Designing a minibinder for an HTH merR-type domain-containing protein

The target is an HTH merR-type domain-containing protein from Alphaproteobacteria.

Target sequence: MQVVGSADARAIAGLSHNRLREWTGRRGLVEPDIPASGKGTQARFSWRTLLMLRLAKSLQDDLGVELFAHKQNLRSIQKALQGETVRALWDKAAVLSLTHGASLVQETDLMALSQHATIVIALQPHLREIVTDLGAAEPTMQLPLFPVSSIR

Starting binder sequence: GILEERLGPNHTISIERAPDADGRMRLRVVIRAPNIVVLLPPATEEQLRMNYSRMRRKAYRLLRRAQ

In silico complex, binder last:
């Protein structure tokens, strides 16, 4: 599994040193894949954890959300990401409610959202940036059984 | 949406139809930013009028924090 250190994680997630340290330290909002062990070591972050950092940044910067109020939601999403692939998540969104938890849902299923206040974050824009920054290929459409010459 | 209002370069607020828990069609406030959407619970027209100013003000504060 590819992991990056704190400097790269900050660049990819768009975070200051203080915010990364705060969110992965005492507040425990997002757990690093490999925690720092003290003496000159750095925490390391997988692409799934980088996604969590970008989601948390969006909640705070775009909506003014108090992230600590969503700590269990962030932990639930991070747990739900384990074992997932970029392709499996490409068309999904994270859905968060203070009173009703958090989950990952297909974007096409968003019309049946709950009867309470709900935050919806599309994953694809974040995944696209992470994939680009890590030098990986984006998921492609399934290859056709026959050649297709004119469709993008 | 039924009504859409731009609150800044990256934020809109709109009113959309949505069913409540009993299946009755109601109105719902939706706040959109580029990668994030907030869906408020379905409400009657009267409830919406009572809450719209508060929701619009919250969206405006988010605009000030977004670049």
């Amino acid at each position: 599994m590819q992991v990056v250190g704190s400097a790269d994680a900050r660049a990819i997630a768009g975070l200051s040193h203080n915010r990364l340290r705060e969110w992965t330290g005492r507040r425990g909002l997002v757990e690093p894949d490999i925690p720092a062990s003290g003496k000159g070591t750095q925490a390391r972050f997988s692409w799934r954890t980088l996604l969590m950092l970008r989601l948390a940044k969006s909640l705070q910067d775009d909506l003014g959300v108090e992230l600590f109020a969503h700590k269990q939601n962030l932990r639930s999403i991070q747990k739900a990401l384990q074992g997932e692939t970029v392709r499996a998540l490409w068309d999904k969104a994270a859905v968060l409610s203070l009173t009703h938890g958090a989950s990952l849902v297909q974007e096409t299923d968003l019309m049946a959202l709950s009867q309470h206040a709900t935050i919806v974050i599309a994953l694809q824009p974040h995944l696209r940036e992470i994939v680009t920054d890590l030098g990986a290929a984006e998921p492609t459409m399934q290859l056709p059984l026959f050649p297709v010459s004119s469709i993008r | 949406g039924i009504l859409e209002e731009r609150l800044g370069p990256n934020h809109t607020i709109s009113i959309e139809r949505a069913p409540d828990a009993d299946g009755r069609m109601r109105l719902r406030v939706v706040i959109r930013a580029p990668n994030i959407v907030v869906l408020l619970p379905p409400a009657t027209e009267e409830q919406l009028r009572m809450n719209y100013s508060r929701m619009r003000r919250k969206a405006y504060r988010l605009l000030r924090r977004a670049q």

Every structure and binding verdict here comes from prediction, not measurement.

1. Problem: Is the H11Y+L62H variant predicted to outperform the starting binder? Solution: Yes, by far, and it becomes the running best. Binder helix residue Leu62 rests against target Leu63; His62 keeps that contact, adds target Asp62 and Gly64, and hydrogen-bonds to the backbone of target Asp61 and Asp62. This plausibly outweighs the hydrogen bond lost at binder position 11.

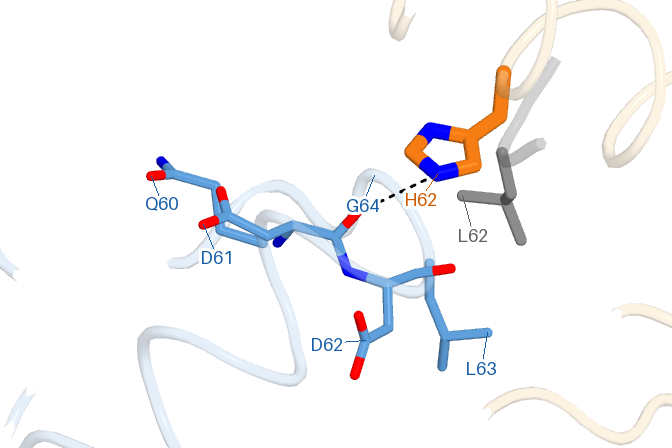
L62H beside target Asp61 to Gly64, with the old side chain gray, the new one orange and target residues blue. Here and below, any dashes link polar atoms that lie close in one sampled model; the discussion ignores those that don't recur across predictions.

2. Problem: V37I+V38H: keep or toss, binding-wise? Solution: Either. Predicted binding is about level, so the running best stays. Binder Ile37 retains the backbone pairing with target Val120, which needs no particular side chain. Binder position 38 trades target Leu63 for Ile119, perhaps an even exchange.

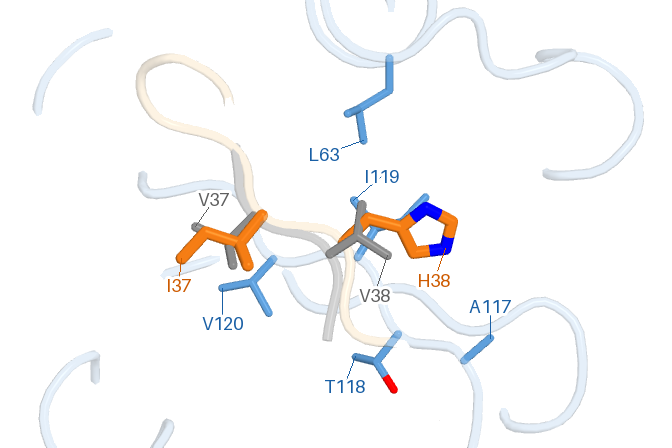
V37I+V38H near target Leu63, Ile119 and Val120.

3. Problem: Would V37Y+P41V tighten or loosen the modelled grip? Solution: Loosen it greatly. Binder Val37 pairs with target Val120, and binder Pro41 lies against the target's Gln115 to Ala117 loop. The variant cannot be placed reliably, so its contacts offer no explanation.

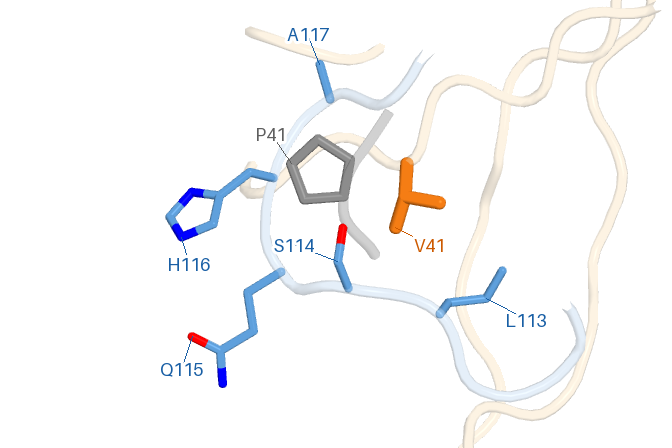
P41V near target Gln115, His116 and Ala117.

4. Problem: Categorise P34K+N35V+H62Q: predicted to enhance affinity, reduce it or neither. Solution: Strongly affinity-reducing. Binder Val35 loses asparagine's backbone bond to target Ala122, and binder Lys34 finds no lasting partner. Binder Gln62 touches target Leu98 and gives up the histidine's hydrogen bonds, probably part of the cost.

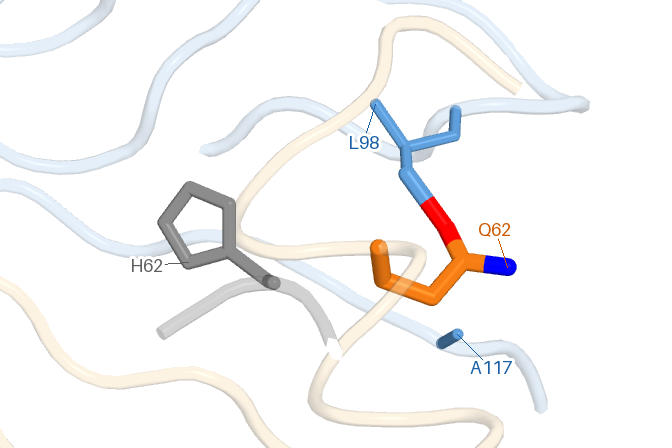
H62Q with target Leu98 and Ala117, the old binder overlaid on the new pose.

5. Problem: Could A21H+R28L+P41T boost affinity? Solution: No, predicted binding falls sharply. Binder Ala21 and Pro41 both touch target Gln115, while binder Arg28 grazes target Met111. Disturbing this patch may matter, but no dependable model of the new complex emerges.

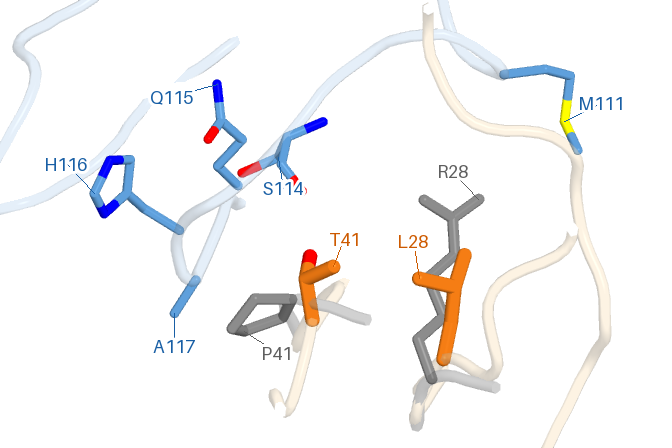
R28L+P41T overlaid on the earlier pose, near target Met111 and Gln115.

6. Problem: Does R28N+P34K+I36Q outperform the running best in predicted binding? Solution: No, it underperforms badly, and its placement is uncertain. Binder Ile36 sits among target Leu59, Leu63, Ile119 and Ile121, a hydrophobic patch that probably suits a polar glutamine poorly.

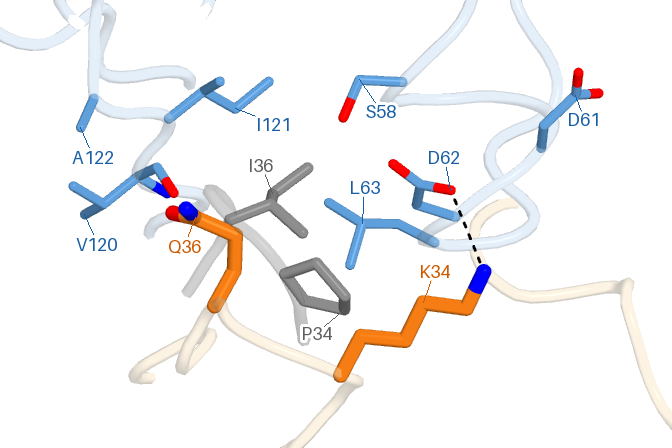
P34K+I36Q near target Asp62, Leu63 and Ile121.

7. Problem: N35R+V37F+L39V: keep or toss? Solution: Toss; computed binding worsens greatly. Binder Arg35 gains a salt bridge to target Glu129, but nears the target's positive Arg54 and loses the Ala122 backbone bond. Binder Phe37 gains packing against target Val120, while the shorter Val39 loses it, possibly a costly trade.

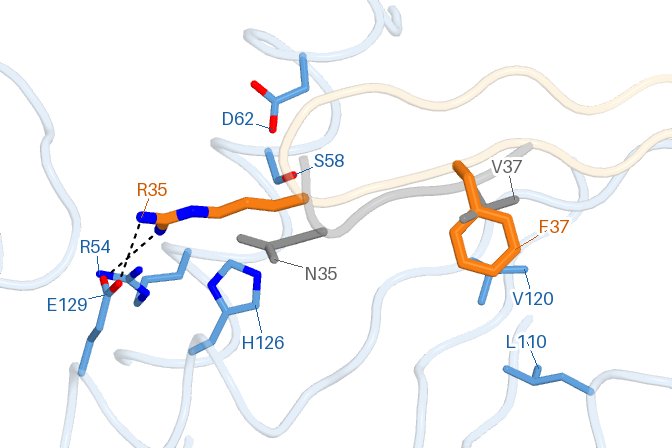
N35R+V37F near target Arg54, Val120 and Glu129.

8. Problem: Would P19R+I31L+P41Y tighten or loosen the predicted grip? Solution: Tighten it, making this the running best. Binder Tyr41 meets target Leu113 in place of proline's loop contacts, while binder Arg19 and Leu31 only brush the target. Binder Tyr11 gains a hydrogen bond to the target's Asp62 backbone, so the benefit may be partly indirect.

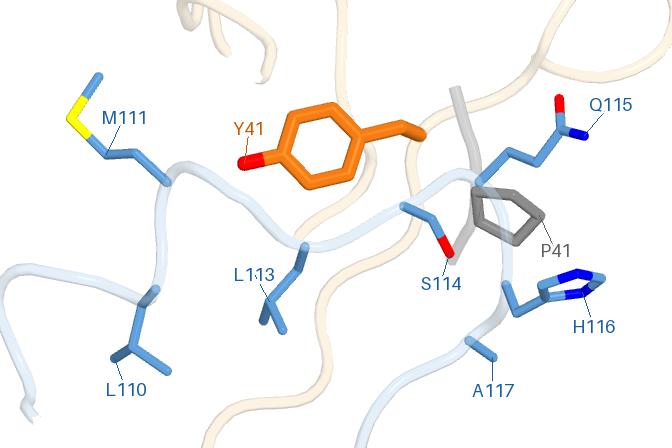
P41Y near target Leu113 and Gln115 to Ala117.

9. Problem: Categorise L31I+Y41N by its expected effect on affinity. Solution: Strongly affinity-reducing. Binder position 31 skims target Leu63 either way, but the small, polar Asn41 loses tyrosine's packing against target Leu113. The binder also shifts and sheds several contacts with target Asp62, which may add to the loss.

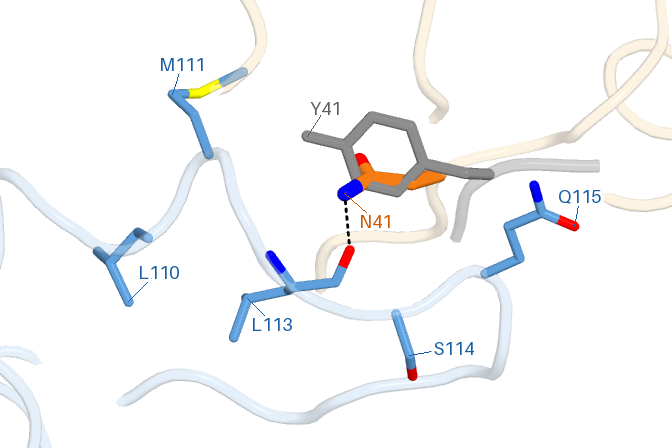
Y41N near target Leu113, Ser114 and Gln115.

10. Problem: Could L31W+L40P+H62S strengthen binding? Solution: No, predicted binding drops steeply, with no trustworthy structure to inspect. Serine may be too short to make binder His62's hydrogen bonds. Proline may distort the binder strand where Leu40 meets target His116 and Ala117.

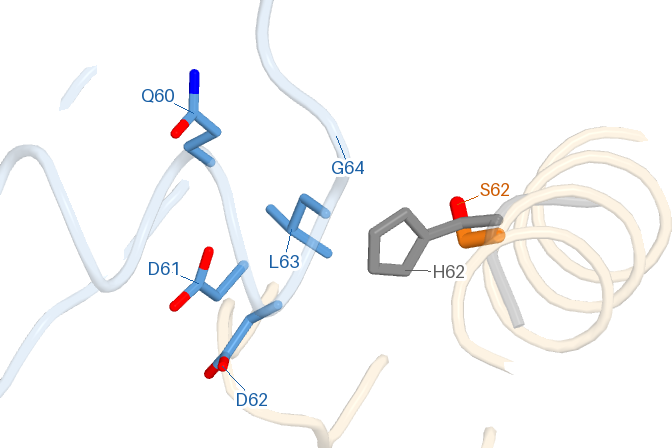
H62S overlaid on the earlier pose, near target Asp61 to Gly64.

11. Problem: Is I36W+V38Y expected to outperform the running best? Solution: No, it falls far short. Binder Ile36 and Val38 share one face of a strand, and both contact target Leu63. Two large aromatic side chains may overcrowd that face, though the variant's position is too uncertain to confirm this.

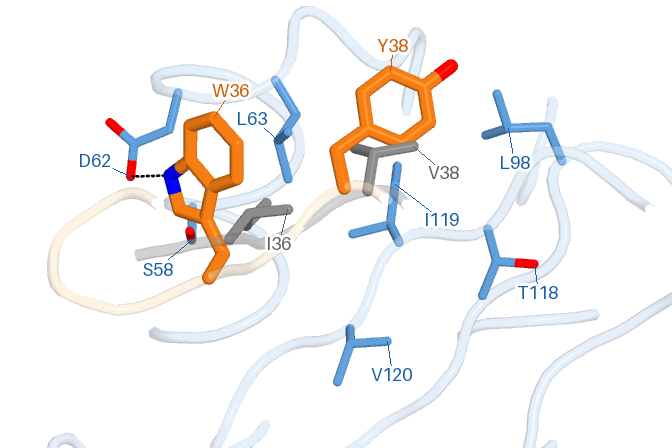
I36W+V38Y near target Asp62, Leu63 and Ile119.

12. Problem: I36G+Y41P: keep or toss? Solution: Toss; predicted binding worsens. Binder Pro41 recovers its contacts with target Gln115 to Ala117. Binder Gly36, having no side chain, surrenders isoleucine's packing against target Leu59, Leu63, Ile119 and Ile121, the likelier cause.

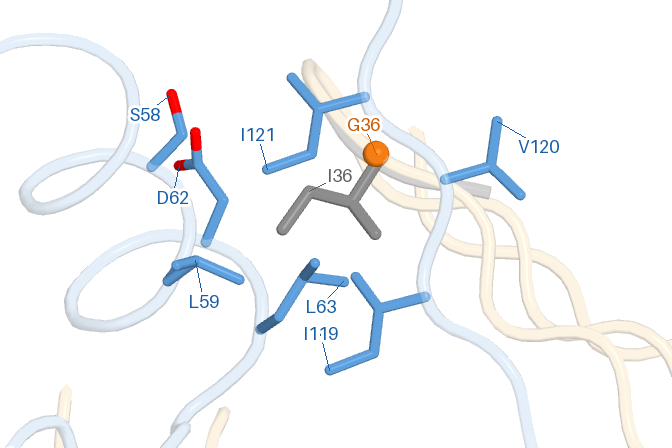
I36G near target Leu59, Leu63, Ile119 and Ile121.

13. Problem: Would D20K+L39W tighten or loosen the computed grip? Solution: Loosen it greatly. Binder Asp20 hardly reaches the target, whereas binder Leu39 pairs with the target's Thr118 backbone and leans on its Val120. Tryptophan may fit poorly there, but the new contacts cannot be modelled with confidence.

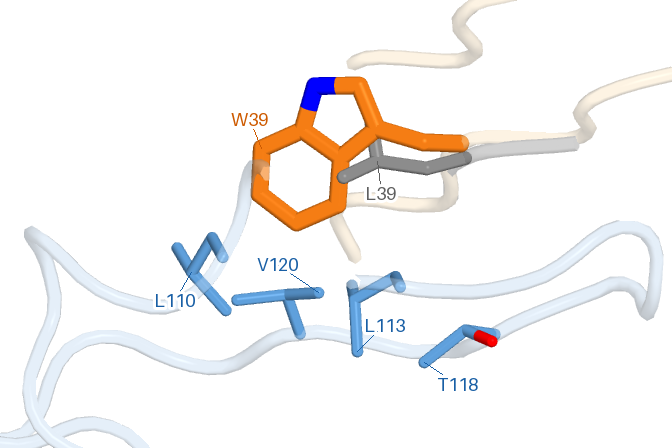
L39W overlaid on the earlier pose, near target Thr118 and Val120.

14. Problem: Categorise P34R+N35R+Y41P by its predicted effect on affinity. Solution: Affinity-enhancing; it becomes the running best. In the binder's loop, Arg34 adds a salt bridge to target Asp62, and Arg35 swaps a backbone hydrogen bond for a bridge to target Glu129. These charge pairs plausibly outweigh repulsion from target Arg54. Binder Pro41 exchanges target Leu113 for Gln115 and His116.

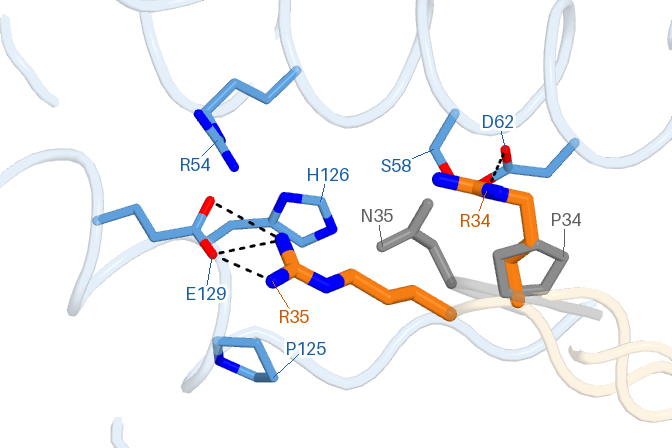
P34R+N35R near target Arg54, Asp62 and Glu129.

15. Problem: Could A21H+H62Y boost affinity? Solution: No, it is predicted to reduce binding. Binder His21 loses alanine's backbone bond to target Gln115. Binder Tyr62 still touches target Leu63 but lacks histidine's hydrogen bonds, suggesting that an aromatic ring alone is not enough.

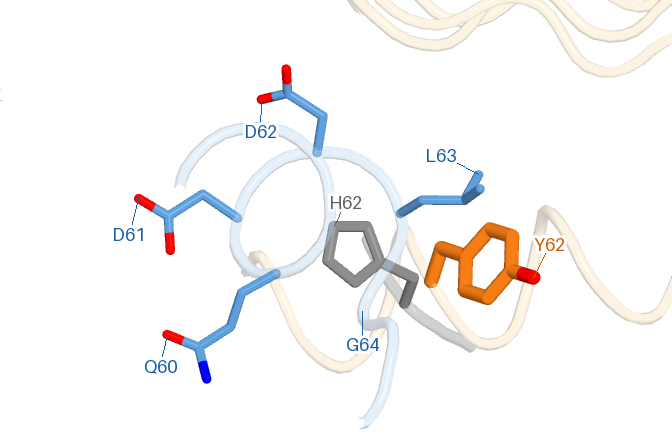
H62Y near target Asp61 to Gly64.

16. Problem: Does R19P+R34E+H62L outperform the running best in modelled binding? Solution: No, it underperforms by a wide margin. Binder Glu34 loses the salt bridge to target Asp62, whose like charge probably repels it. Binder Leu62 retains contact with target Leu63, but its side chain cannot hydrogen-bond.

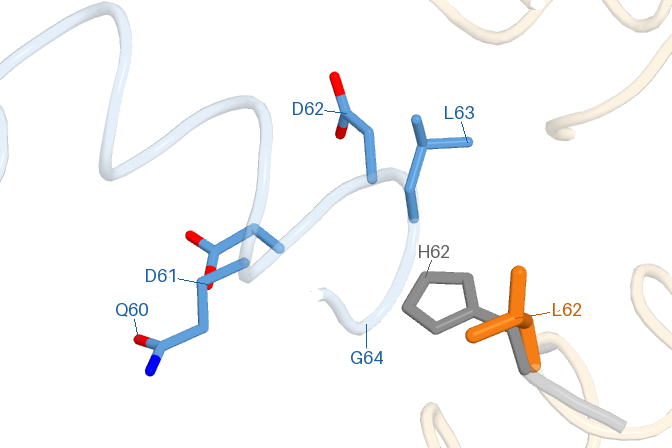
H62L near target Asp61 to Gly64.

17. Problem: D20N+L39W+P42V: keep or toss? Solution: Toss; predicted binding is much weaker. Binder Trp39 holds on to target Thr118 and Val120 but trades Met111 and Ser114 for Leu110. Binder Ala21, Arg28 and His62 also lose hydrogen bonding, suggesting that the added bulk unsettles the wider interface.

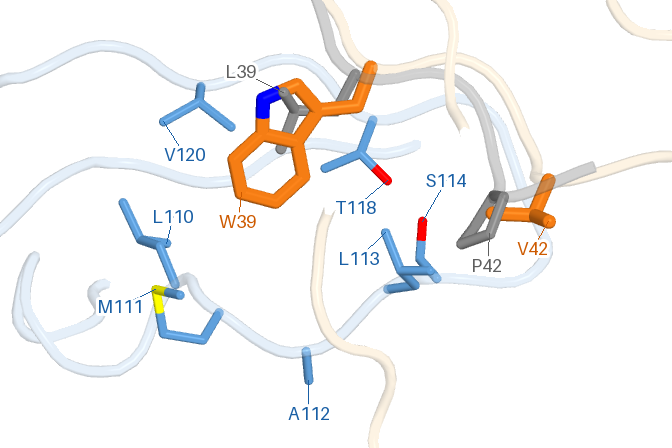
L39W+P42V near target Leu110, Met111 and Val120.

18. Problem: Would D20Q+L31F+L39N tighten or loosen the expected grip? Solution: Loosen it severely. Binder Phe31 reaches target Leu63, and binder Asn39 adds a hydrogen bond to target Thr118. These gains apparently cannot replace leucine's packing against target Met111, Ser114 and Val120.

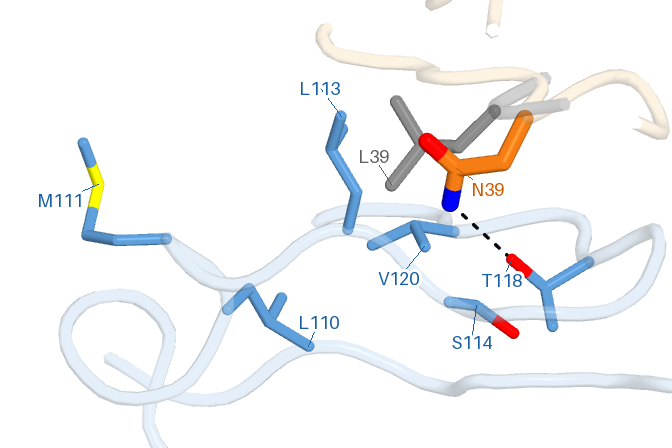
L39N near target Met111, Thr118 and Val120.

19. Problem: Categorise R34Y+R35V by its computed effect on affinity. Solution: Strongly affinity-reducing. Binder Tyr34 still touches target Asp62, and binder Val35 lies against target Pro125 and His126. Both salt bridges disappear, however, suggesting that packing is a poor substitute for charge here.

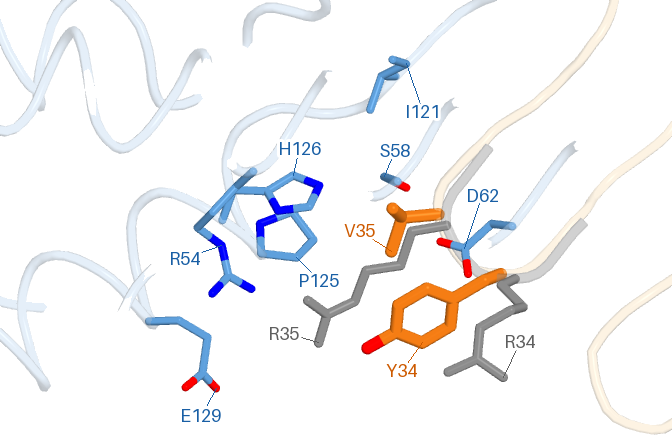
R34Y+R35V near target Asp62, Pro125 and Glu129.

The overall best is variant 14, which carries H11Y+P19R+I31L+P34R+N35R+L62H relative to the start. Its interface is confidently modelled, and its predicted binding is far better than the starting binder's.

Final binder sequence: GILEERLGPNYTISIERARDADGRMRLRVVLRARRIVVLLPPATEEQLRMNYSRMRRKAYRHLRRAQ

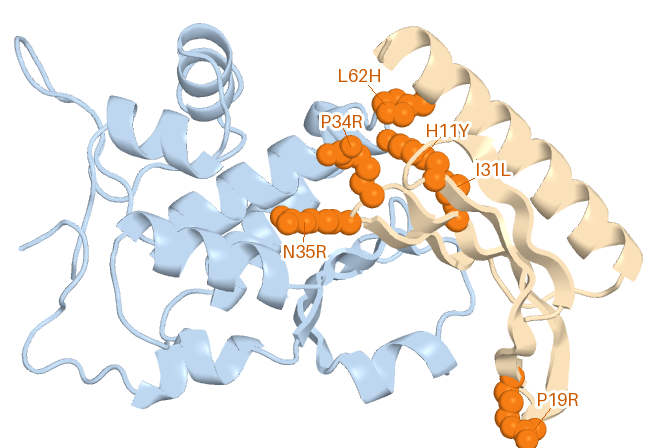
The final complex, with the target pale blue, the binder pale orange and side chains that differ from the start as orange spheres.

The predictions favor a binder strand that pairs with target Val120 and Thr118 through the backbone at positions 37 and 39. Its key side chains are medium-sized and aliphatic: Ile36 against target Leu59, Leu63 and Ile121, and Leu39 against target Met111 and Val120. Around this core, they favor binder His62 for hydrogen-bonding to the backbone where a target helix ends, and binder Arg34 and Arg35 for pairing with target Asp62 and Glu129. Proline and tyrosine both appear at binder position 41 in improved variants, and V37I+V38H is tolerated.

Because substitutions always come in groups, each position's role is an inference. On that basis, the predictions argue against small, polar or bulky aromatic residues at binder positions 36 and 39, replacing His62, and removing or reversing the positive charges at 34 and 35.